The target is uL22, a protein of the large ribosomal subunit of Caenorhabditis elegans. The site is a helical face carrying acidic, basic and hydrophobic side chains, together with neighbouring strands and loops. The binder is a nanobody.

Target sequence: MTKVHYSRAPENSTKSCKARGSDLRVHFKNTHEAAMALRGMPLRRAQAFLNHVKEHKEIVPFRRFHGGIGRAAQTKQWNTTQGRWPVKSADFLLDLLKNAESNAEYKGLDVDHLVIEHINVQRAAKLRRRTYRAHGRINPYMSSPCHIEVILAEKEDVVSKPTDDAAPKVKKESKRKQRRQLARGEF

Starting nanobody: QVQLVESGGGLVQAGGSLRLSCAASGFTSDIFLMGWYRQAPGKQRELVAAISRRGIENYADFVKGRFTISRGNAKNTVYLQMNSLSVEDTAVYYCATSSRPTYKVREMDYWGQGTQVTVSS

Co-folded model of the target and the binder:
Amino acid sequence: MTKVHYSRAPENSTKSCKARGSDLRVHFKNTHEAAMALRGMPLRRAQAFLNHVKEHKEIVPFRRFHGGIGRAAQTKQWNTTQGRWPVKSADFLLDLLKNAESNAEYKGLDVDHLVIEHINVQRAAKLRRRTYRAHGRINPYMSSPCHIEVILAEKEDVVSKPTDDAAPKVKKESKRKQRRQLARGEF
Amino acid sequence: QVQLVESGGGLVQAGGSLRLSCAASGFTSDIFLMGWYRQAPGKQRELVAAISRRGIENYADFVKGRFTISRGNAKNTVYLQMNSLSVEDTAVYYCATSSRPTYKVREMDYWGQGTQVTVSS
């Protein structure tokens, strides 16, 4: 019935950018769970998270569509017990984020300060499975495809400075021992 | 060897519609992005719409929902459906491709020859 181009307008259209995909051949439920995990993340963290998911280094928590899925220790960071590594969904979301990032760059926004202000996954026209009838005949059918959309917004309320992107906690003794190399090793 | 051929341009009354198409041939590597750009006389070339290999769409703000980009059945064909055209949409429209996720004019790998779109009042 109703579908939403973007379920929310950006707070400041000149400091934001959008990207979307329609009728994407990627499972709705997996993509929805992955997108929910990305809400509110800084863009760089979201991209790193999705790449880690593809490598099974971080997990997507399955909070809504978790029937019959196994438990995993990696879900502790999410205070839950069930999760998966939906690699295909991660690829589509990475493409979405990369296209939104490129759009932001084209508009002159600071991509290092972008945050995922809005991300939404909607069902697309659904293809239902058919039961086998006779002769083992299998009717080909598609899973539940989806529409995805994102709004990135430039935020200035990043608490830490750029040094926090790679900021180690052990800065004191290392810095003193390394003379001042660390202070100018940025180039 | 690589060719981008635009078609579908022409003269149309304000409020009318046109459908542009772009056929890409001669590519030996994957195309990551296909897009439509436009250039009015005396103005810089600007992005109109782009679509990624996986179907992620982006539109310039001035499009305001009037245009829709899509891929054809052949994976190297892209269309731009333009509705509710106004005089300000008059420009030469170019098809472009890139193997990288970029919209910058200077970073596009290949350009078509362009097709003229003229909107009369």

All structures here are models, and each effect on binding is a computed judgement of the interface rather than a measurement. Numbering runs sequentially along each chain, not by an antibody scheme.

At the start, CDR2 bridges the target's helix, around D95 and N99, and its strand at A19 and R20. CDR3 lies along the helix from K98 to Y106, while framework residues L47 and D61 meet target Y106 and K107. This design is the current lead.

## Mutant 1: E57D, Y103Q

With E57D in CDR2 and Y103Q in CDR3, predicted binding is greatly reduced. In the lead, E57 holds target R20 through a salt bridge and a main-chain hydrogen bond, while Y103 hydrogen-bonds to target N99 and lies against S102, N103 and Y106. Aspartate keeps the charge with less reach, and glutamine gives up the aromatic surface. Either could matter, but the mutant cannot be placed reliably on the target.

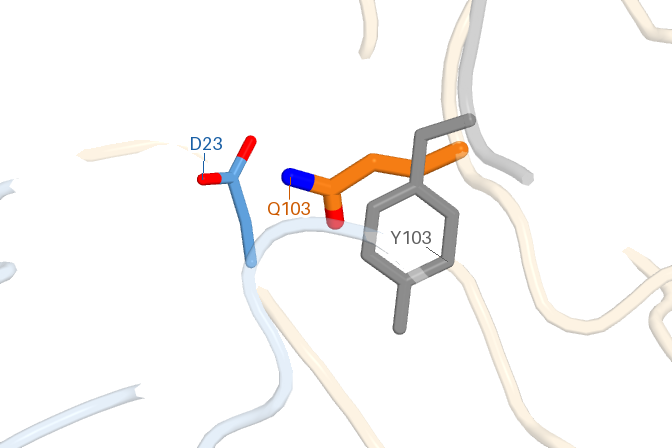
Y103Q near target D23, with the old binder laid onto the new pose, the old side chain in gray, the new one in orange and the target in blue. Each close-up shows one of several predicted models, with close polar atoms joined by dashes; some don't hold up in repeat predictions, and the text doesn't count them.

## Mutant 2: V105L

The CDR3 edit V105L is predicted to impair binding. Neither side chain makes a lasting target contact, so there is no direct explanation. Elsewhere, binder S52 loses its hydrogen bond to target D95, and binder I56 loses its packing against D95 and I148. These losses may outweigh the gains, which include a salt bridge from binder R54 to target D95.

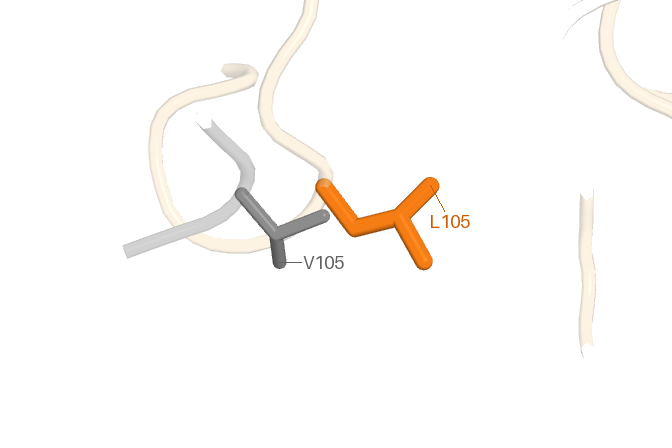
V105L, with no target residue near enough to draw.

## Mutant 3: E57V, N58Y

Predicted affinity decreases sharply with E57V and N58Y, both in CDR2. Valine cannot keep the salt bridge to target R20, and tyrosine puts a large ring where asparagine rested against target A19. No dependable pose emerges, so lost charge and crowding remain only plausible causes.

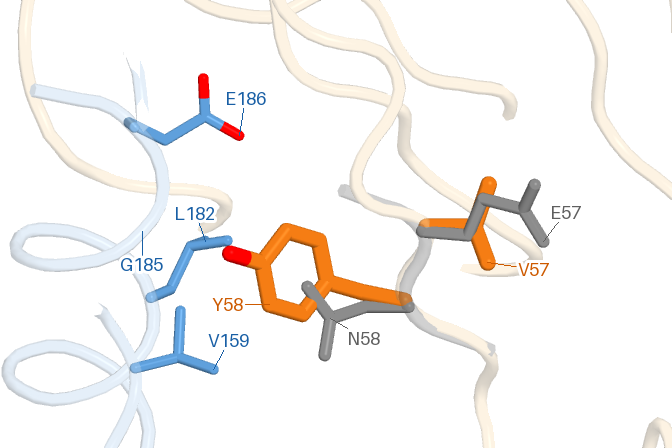
N58Y and E57V with target V159, L182, G185 and E186, the old binder overlaid on the new pose.

## Mutant 4: G55R, P101D, R106N

Combining G55R in CDR2 with P101D and R106N in CDR3 strongly reduces predicted binding. G55 just grazes target R20, G21, S22 and L24, so arginine could be both cramped and repelled by R20. P101D removes a rigid ring that rests on target K98, while binder R106 has no consistent partner. The complex is too uncertain to separate these effects.

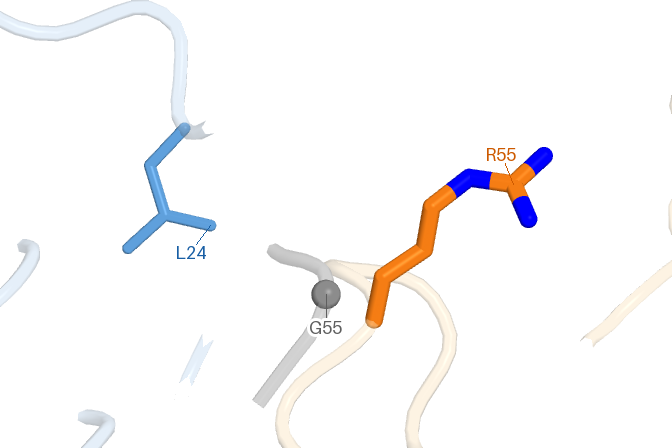
G55R beside target L24.

## Mutant 5: I56Y, E57Q, N58Y

The adjacent CDR2 edits I56Y, E57Q and N58Y are predicted to impair binding severely. I56 normally nestles among target D95, L96, N99 and I148, where tyrosine may be too bulky. Glutamine removes the charge that pairs with target R20, and the second tyrosine adds bulk near target A19. The model finds no convincing arrangement.

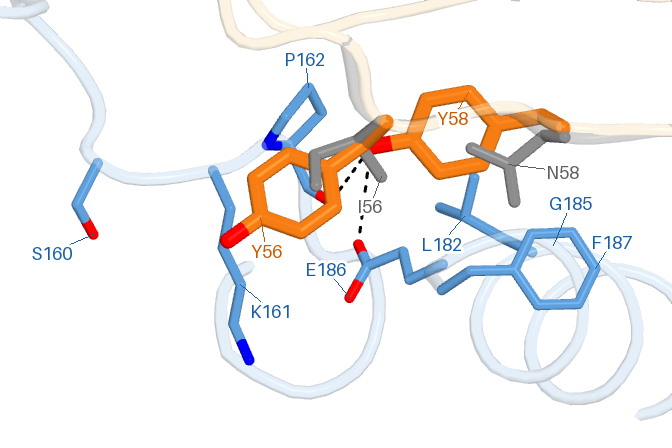
I56Y and N58Y near target S160, K161, P162, L182 and F187, the old binder overlaid on the new pose.

## Mutant 6: N58Q, Y103Q

N58Q in CDR2 with Y103Q in CDR3 leaves predicted binding much reduced. The first lengthens the amide beside target A19, and the second strips the ring from the target's helix. Both mutants containing Y103Q lack a reliable pose, which suggests the tyrosine matters, although neither isolates it.

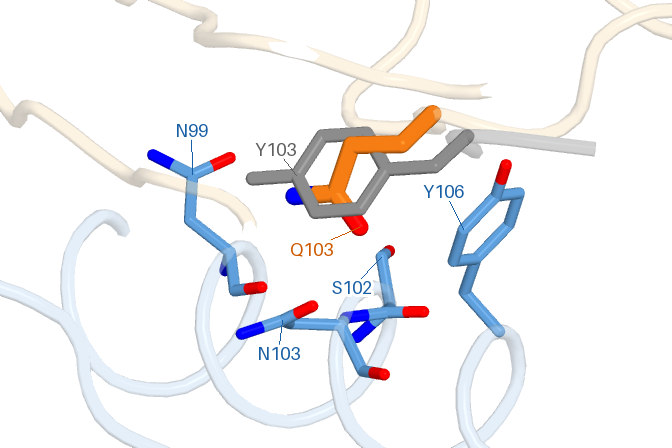
Y103Q with target N99, S102, N103 and Y106.

## Mutant 7: R54H

With R54H in CDR2, predicted binding is improved. The arginine lay against target F92 and D95 without forming a salt bridge. The more compact histidine hydrogen-bonds to D95 and sets its ring against D91 and F92, which may suit this patch.

The whole binder also shifts. Its F32 reaches target D95, its I56 trades target I148 for L24, and its E57 exchanges the backbone bond with target R20 for one with N99. Binder L47 loses its bond to target Y106. The benefit may therefore be partly indirect. This mutant becomes the current lead.

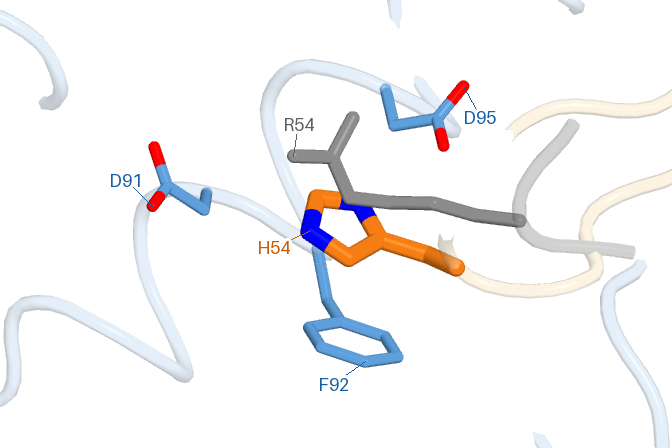
R54H with target D91, F92 and D95.

## Mutant 8: S52Y, H54M, N58Q

Predicted affinity decreases steeply when CDR2 takes S52Y, H54M and N58Q. In the lead, S52 and H54 both hydrogen-bond to target D95, and N58 now bonds to target N99. Methionine cannot replace histidine's bond, tyrosine is far larger than serine, and glutamine may overshoot its partner. These are inferences, since the new pose is unreliable.

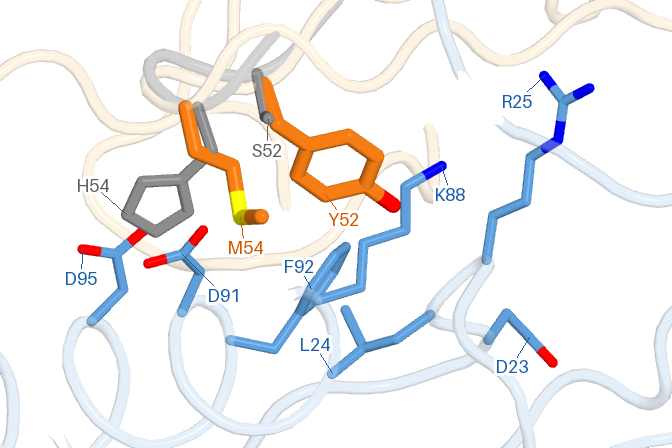
H54M and S52Y near target L24, R25, K88, D91, F92 and D95, the old binder overlaid on the new pose.

## Mutant 9: H54S, P101Y

H54S in CDR2 and P101Y in CDR3 are together predicted to impair binding heavily. Serine is probably too small to cover target D91 and F92 as histidine does. P101 now only brushes target K98, but replacing it could alter the loop's shape. Without a trustworthy complex, neither edit can be singled out.

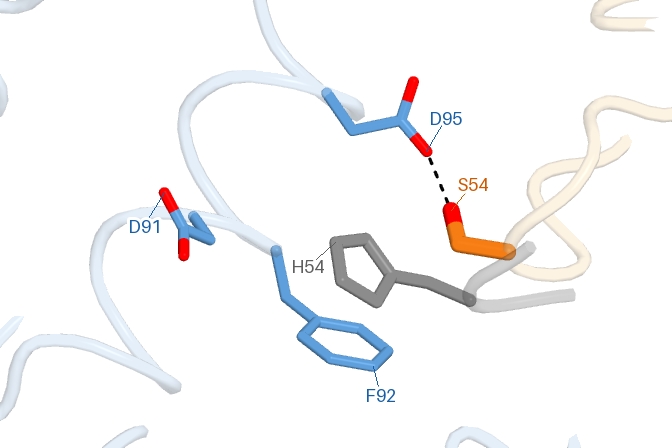
H54S with target D91, F92 and D95.

## Mutant 10: S52T, H54M

The CDR2 pair S52T and H54M greatly reduces predicted binding. Threonine keeps a hydroxyl but adds a methyl group near target D95, and methionine again offers that carboxylate no side-chain donor. The binder's placement is uncertain, but the result fits a preference for well-positioned polar partners around D95.

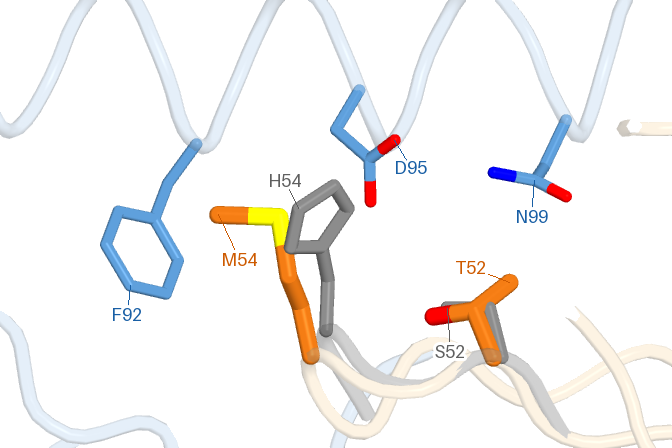
H54M and S52T with target F92, D95 and N99, the old binder overlaid on the new pose.

## Mutant 11: P101E, V105L

Predicted affinity increases slightly with P101E and V105L in CDR3. The glutamate, like the proline, only skims target K98. The leucine lies against target S102 and Y106, where valine had no stable contact.

The pose shifts again, restoring the backbone bonds from binder L47 to target Y106 and from binder E57 to target R20, along with I56's contact with target I148. Binder H54 loses its bond to target D95, and binder F32 leaves that residue too. V105L alone was unfavourable in the starting design, so its value seems to depend on its neighbours or the pose. Both edits join H54 in the current lead.

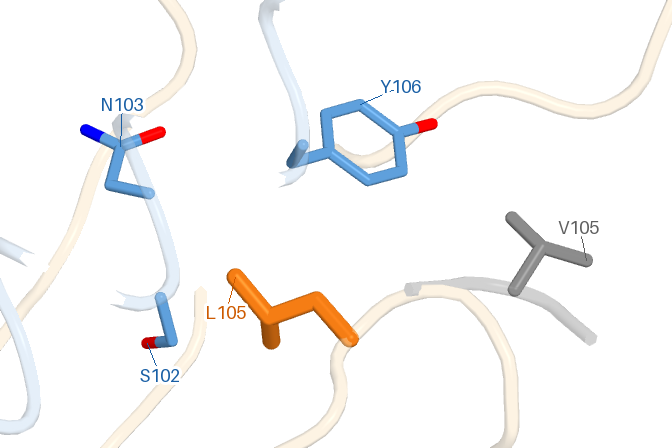
V105L with target S102, N103 and Y106, the old binder overlaid on the new pose.

## Mutant 12: H54R, T102D, R106N

With H54R in CDR2 and T102D and R106N in CDR3, predicted binding is greatly improved. Histidine was by now hydrogen-bonding to target D91. The restored arginine covers D91, F92 and D95 and forms a salt bridge with D95, which it lacked at the start. Binder D102 pairs with target K98, where threonine had no regular partner. Binder N106 stays against target Y106 but gives up arginine's hydrogen bond to that residue's backbone.

The new charge pairs along the helix are a likely explanation, though this mutant cannot apportion the credit. All three edits pass into the current lead.

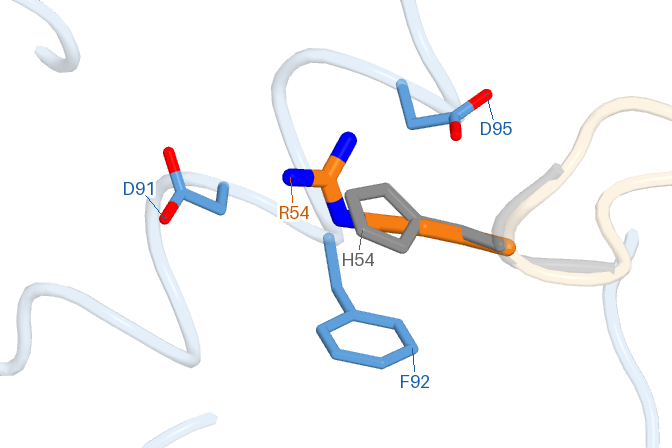
H54R with target D91, F92 and D95.

## Mutant 13: I56L, Y103W, N106F

I56L in CDR2, with Y103W and N106F in CDR3, is predicted to impair binding substantially. Leucine stays in the target's hydrophobic patch, adding L24 but no longer packing against N99. Tryptophan still touches target K98 and N99, yet loses the hydrogen bonds to both and the contact with target S102. Phenylalanine lies against target E105 and Y106.

Some backbone bonds appear elsewhere, but binder K104 loses its salt bridge to target E105, and binder L105 leaves target Y106. The larger rings may unsettle the fit of CDR3 along the helix.

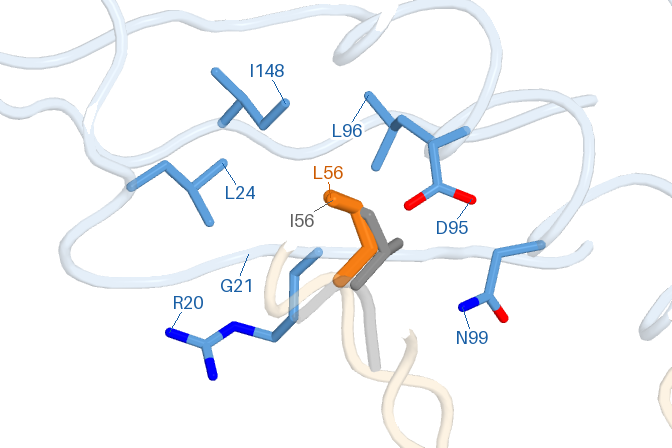
I56L among target R20, G21, L24, D95, L96, N99 and I148.

## Mutant 14: R54Y, I56E

R54Y and I56E in CDR2 bring a large decrease in predicted affinity. Tyrosine cannot form the salt bridge to target D95. Glutamate would put a negative charge next to that same acid and against the target's hydrophobic L96 and I148. Both look costly, though there is no credible pose to confirm it.

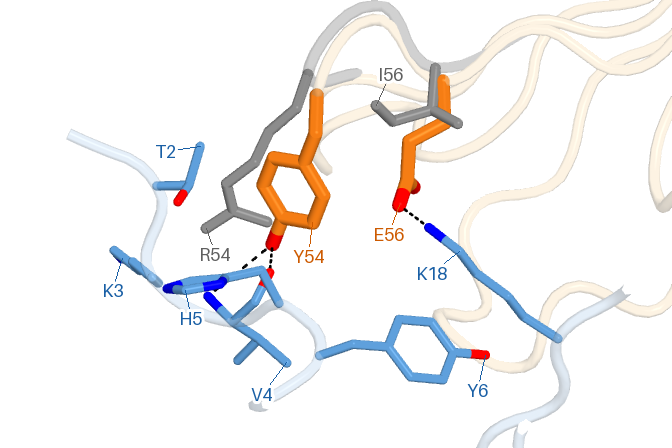
I56E and R54Y near target K3, V4, H5, Y6 and K18, the old binder overlaid on the new pose.

## Mutant 15: D102T

Predicted binding is reduced by the CDR3 reversion D102T. The salt bridge to target K98 disappears, and threonine merely brushes target K98 and S102. Binder N58 also loses its bond to target N99, and added packing on target E105 and Y106 apparently does not compensate. As a single edit, this supports a contribution from D102 itself, probably through its charge.

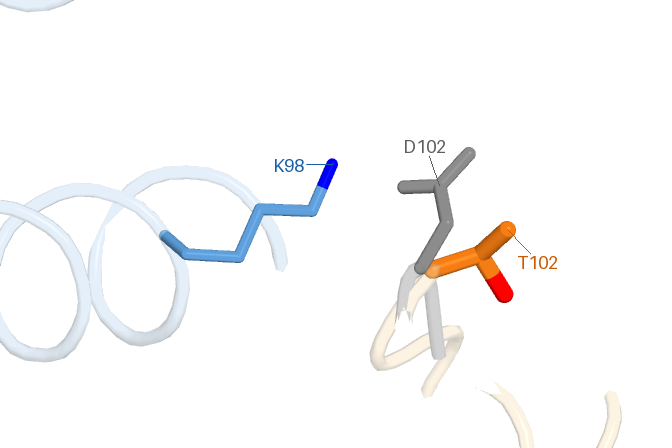
D102T beside target K98, the old binder overlaid on the new pose.

## Mutant 16: R54H, L105V, E107R

R54H in CDR2, with L105V and E107R in CDR3, sharply reduces predicted binding. Histidine replaces the salt bridge to target D95 with a hydrogen bond. Valine scarcely reaches target S102, whereas leucine covered S102, N103 and Y106, and binder L47 also loses its hold on target Y106. Binder position 107 has no persistent contact either way, so contacts cannot explain any effect of its charge reversal. Since R54H was favourable earlier, it need not be the cause here.

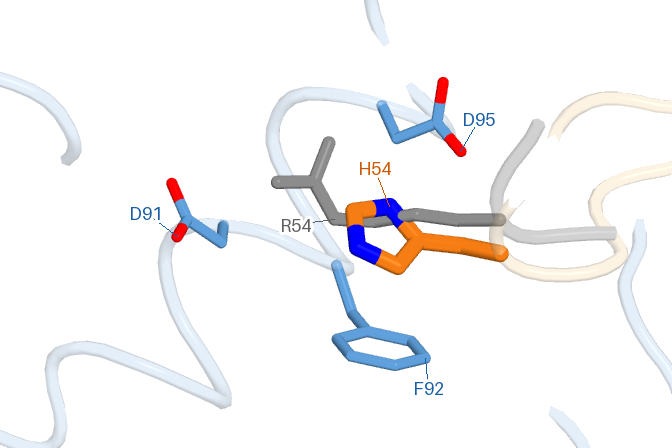
R54H with target D91, F92 and D95.

## The resulting design

The best design overall is mutant 12, with a confidently modelled interface and predicted binding far better than at the start. It carries P101E, T102D, V105L and R106N, all in CDR3, with position 54 back to arginine.

Final nanobody: QVQLVESGGGLVQAGGSLRLSCAASGFTSDIFLMGWYRQAPGKQRELVAAISRRGIENYADFVKGRFTISRGNAKNTVYLQMNSLSVEDTAVYYCATSSREDYKLNEMDYWGQGTQVTVSS

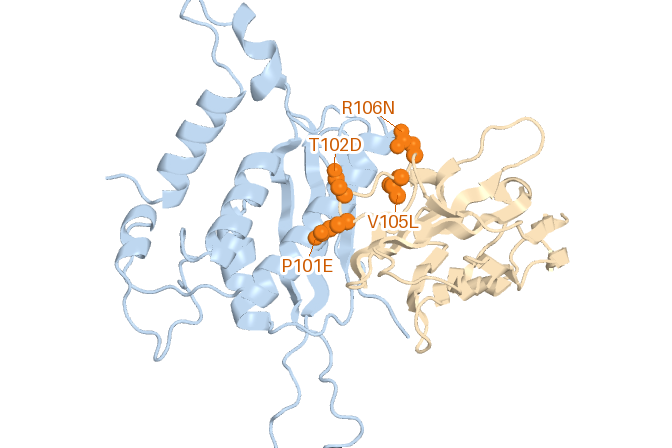
The final complex, with the target in pale blue, the binder in pale orange and the side chains that differ from the start as orange spheres.

The predictions favour a binder that answers the alternating charges of the helix: R54 to target D95, D102 to target K98, K104 to target E105 and D61 to target K107. Of these, D102 has the clearest individual support. Histidine can also serve at binder position 54, depending on context.

In CDR2, they favour a small hydroxyl at 52 for target D95, isoleucine at 56 for target L96 and I148, glutamate at 57 for target R20 and K3, and asparagine at 58 for target N99. In CDR3, they favour tyrosine at 103 against the middle of the helix and, in this background, leucine at 105, which joins binder L47 and N106 around target Y106.

The changes to avoid, judging mostly from combined edits, are added bulk at binder positions 52, 58 or 106, a charge or large ring at 56, loss of the glutamate at 57 or the tyrosine at 103, and anything that deprives target D95 or K98 of a polar partner.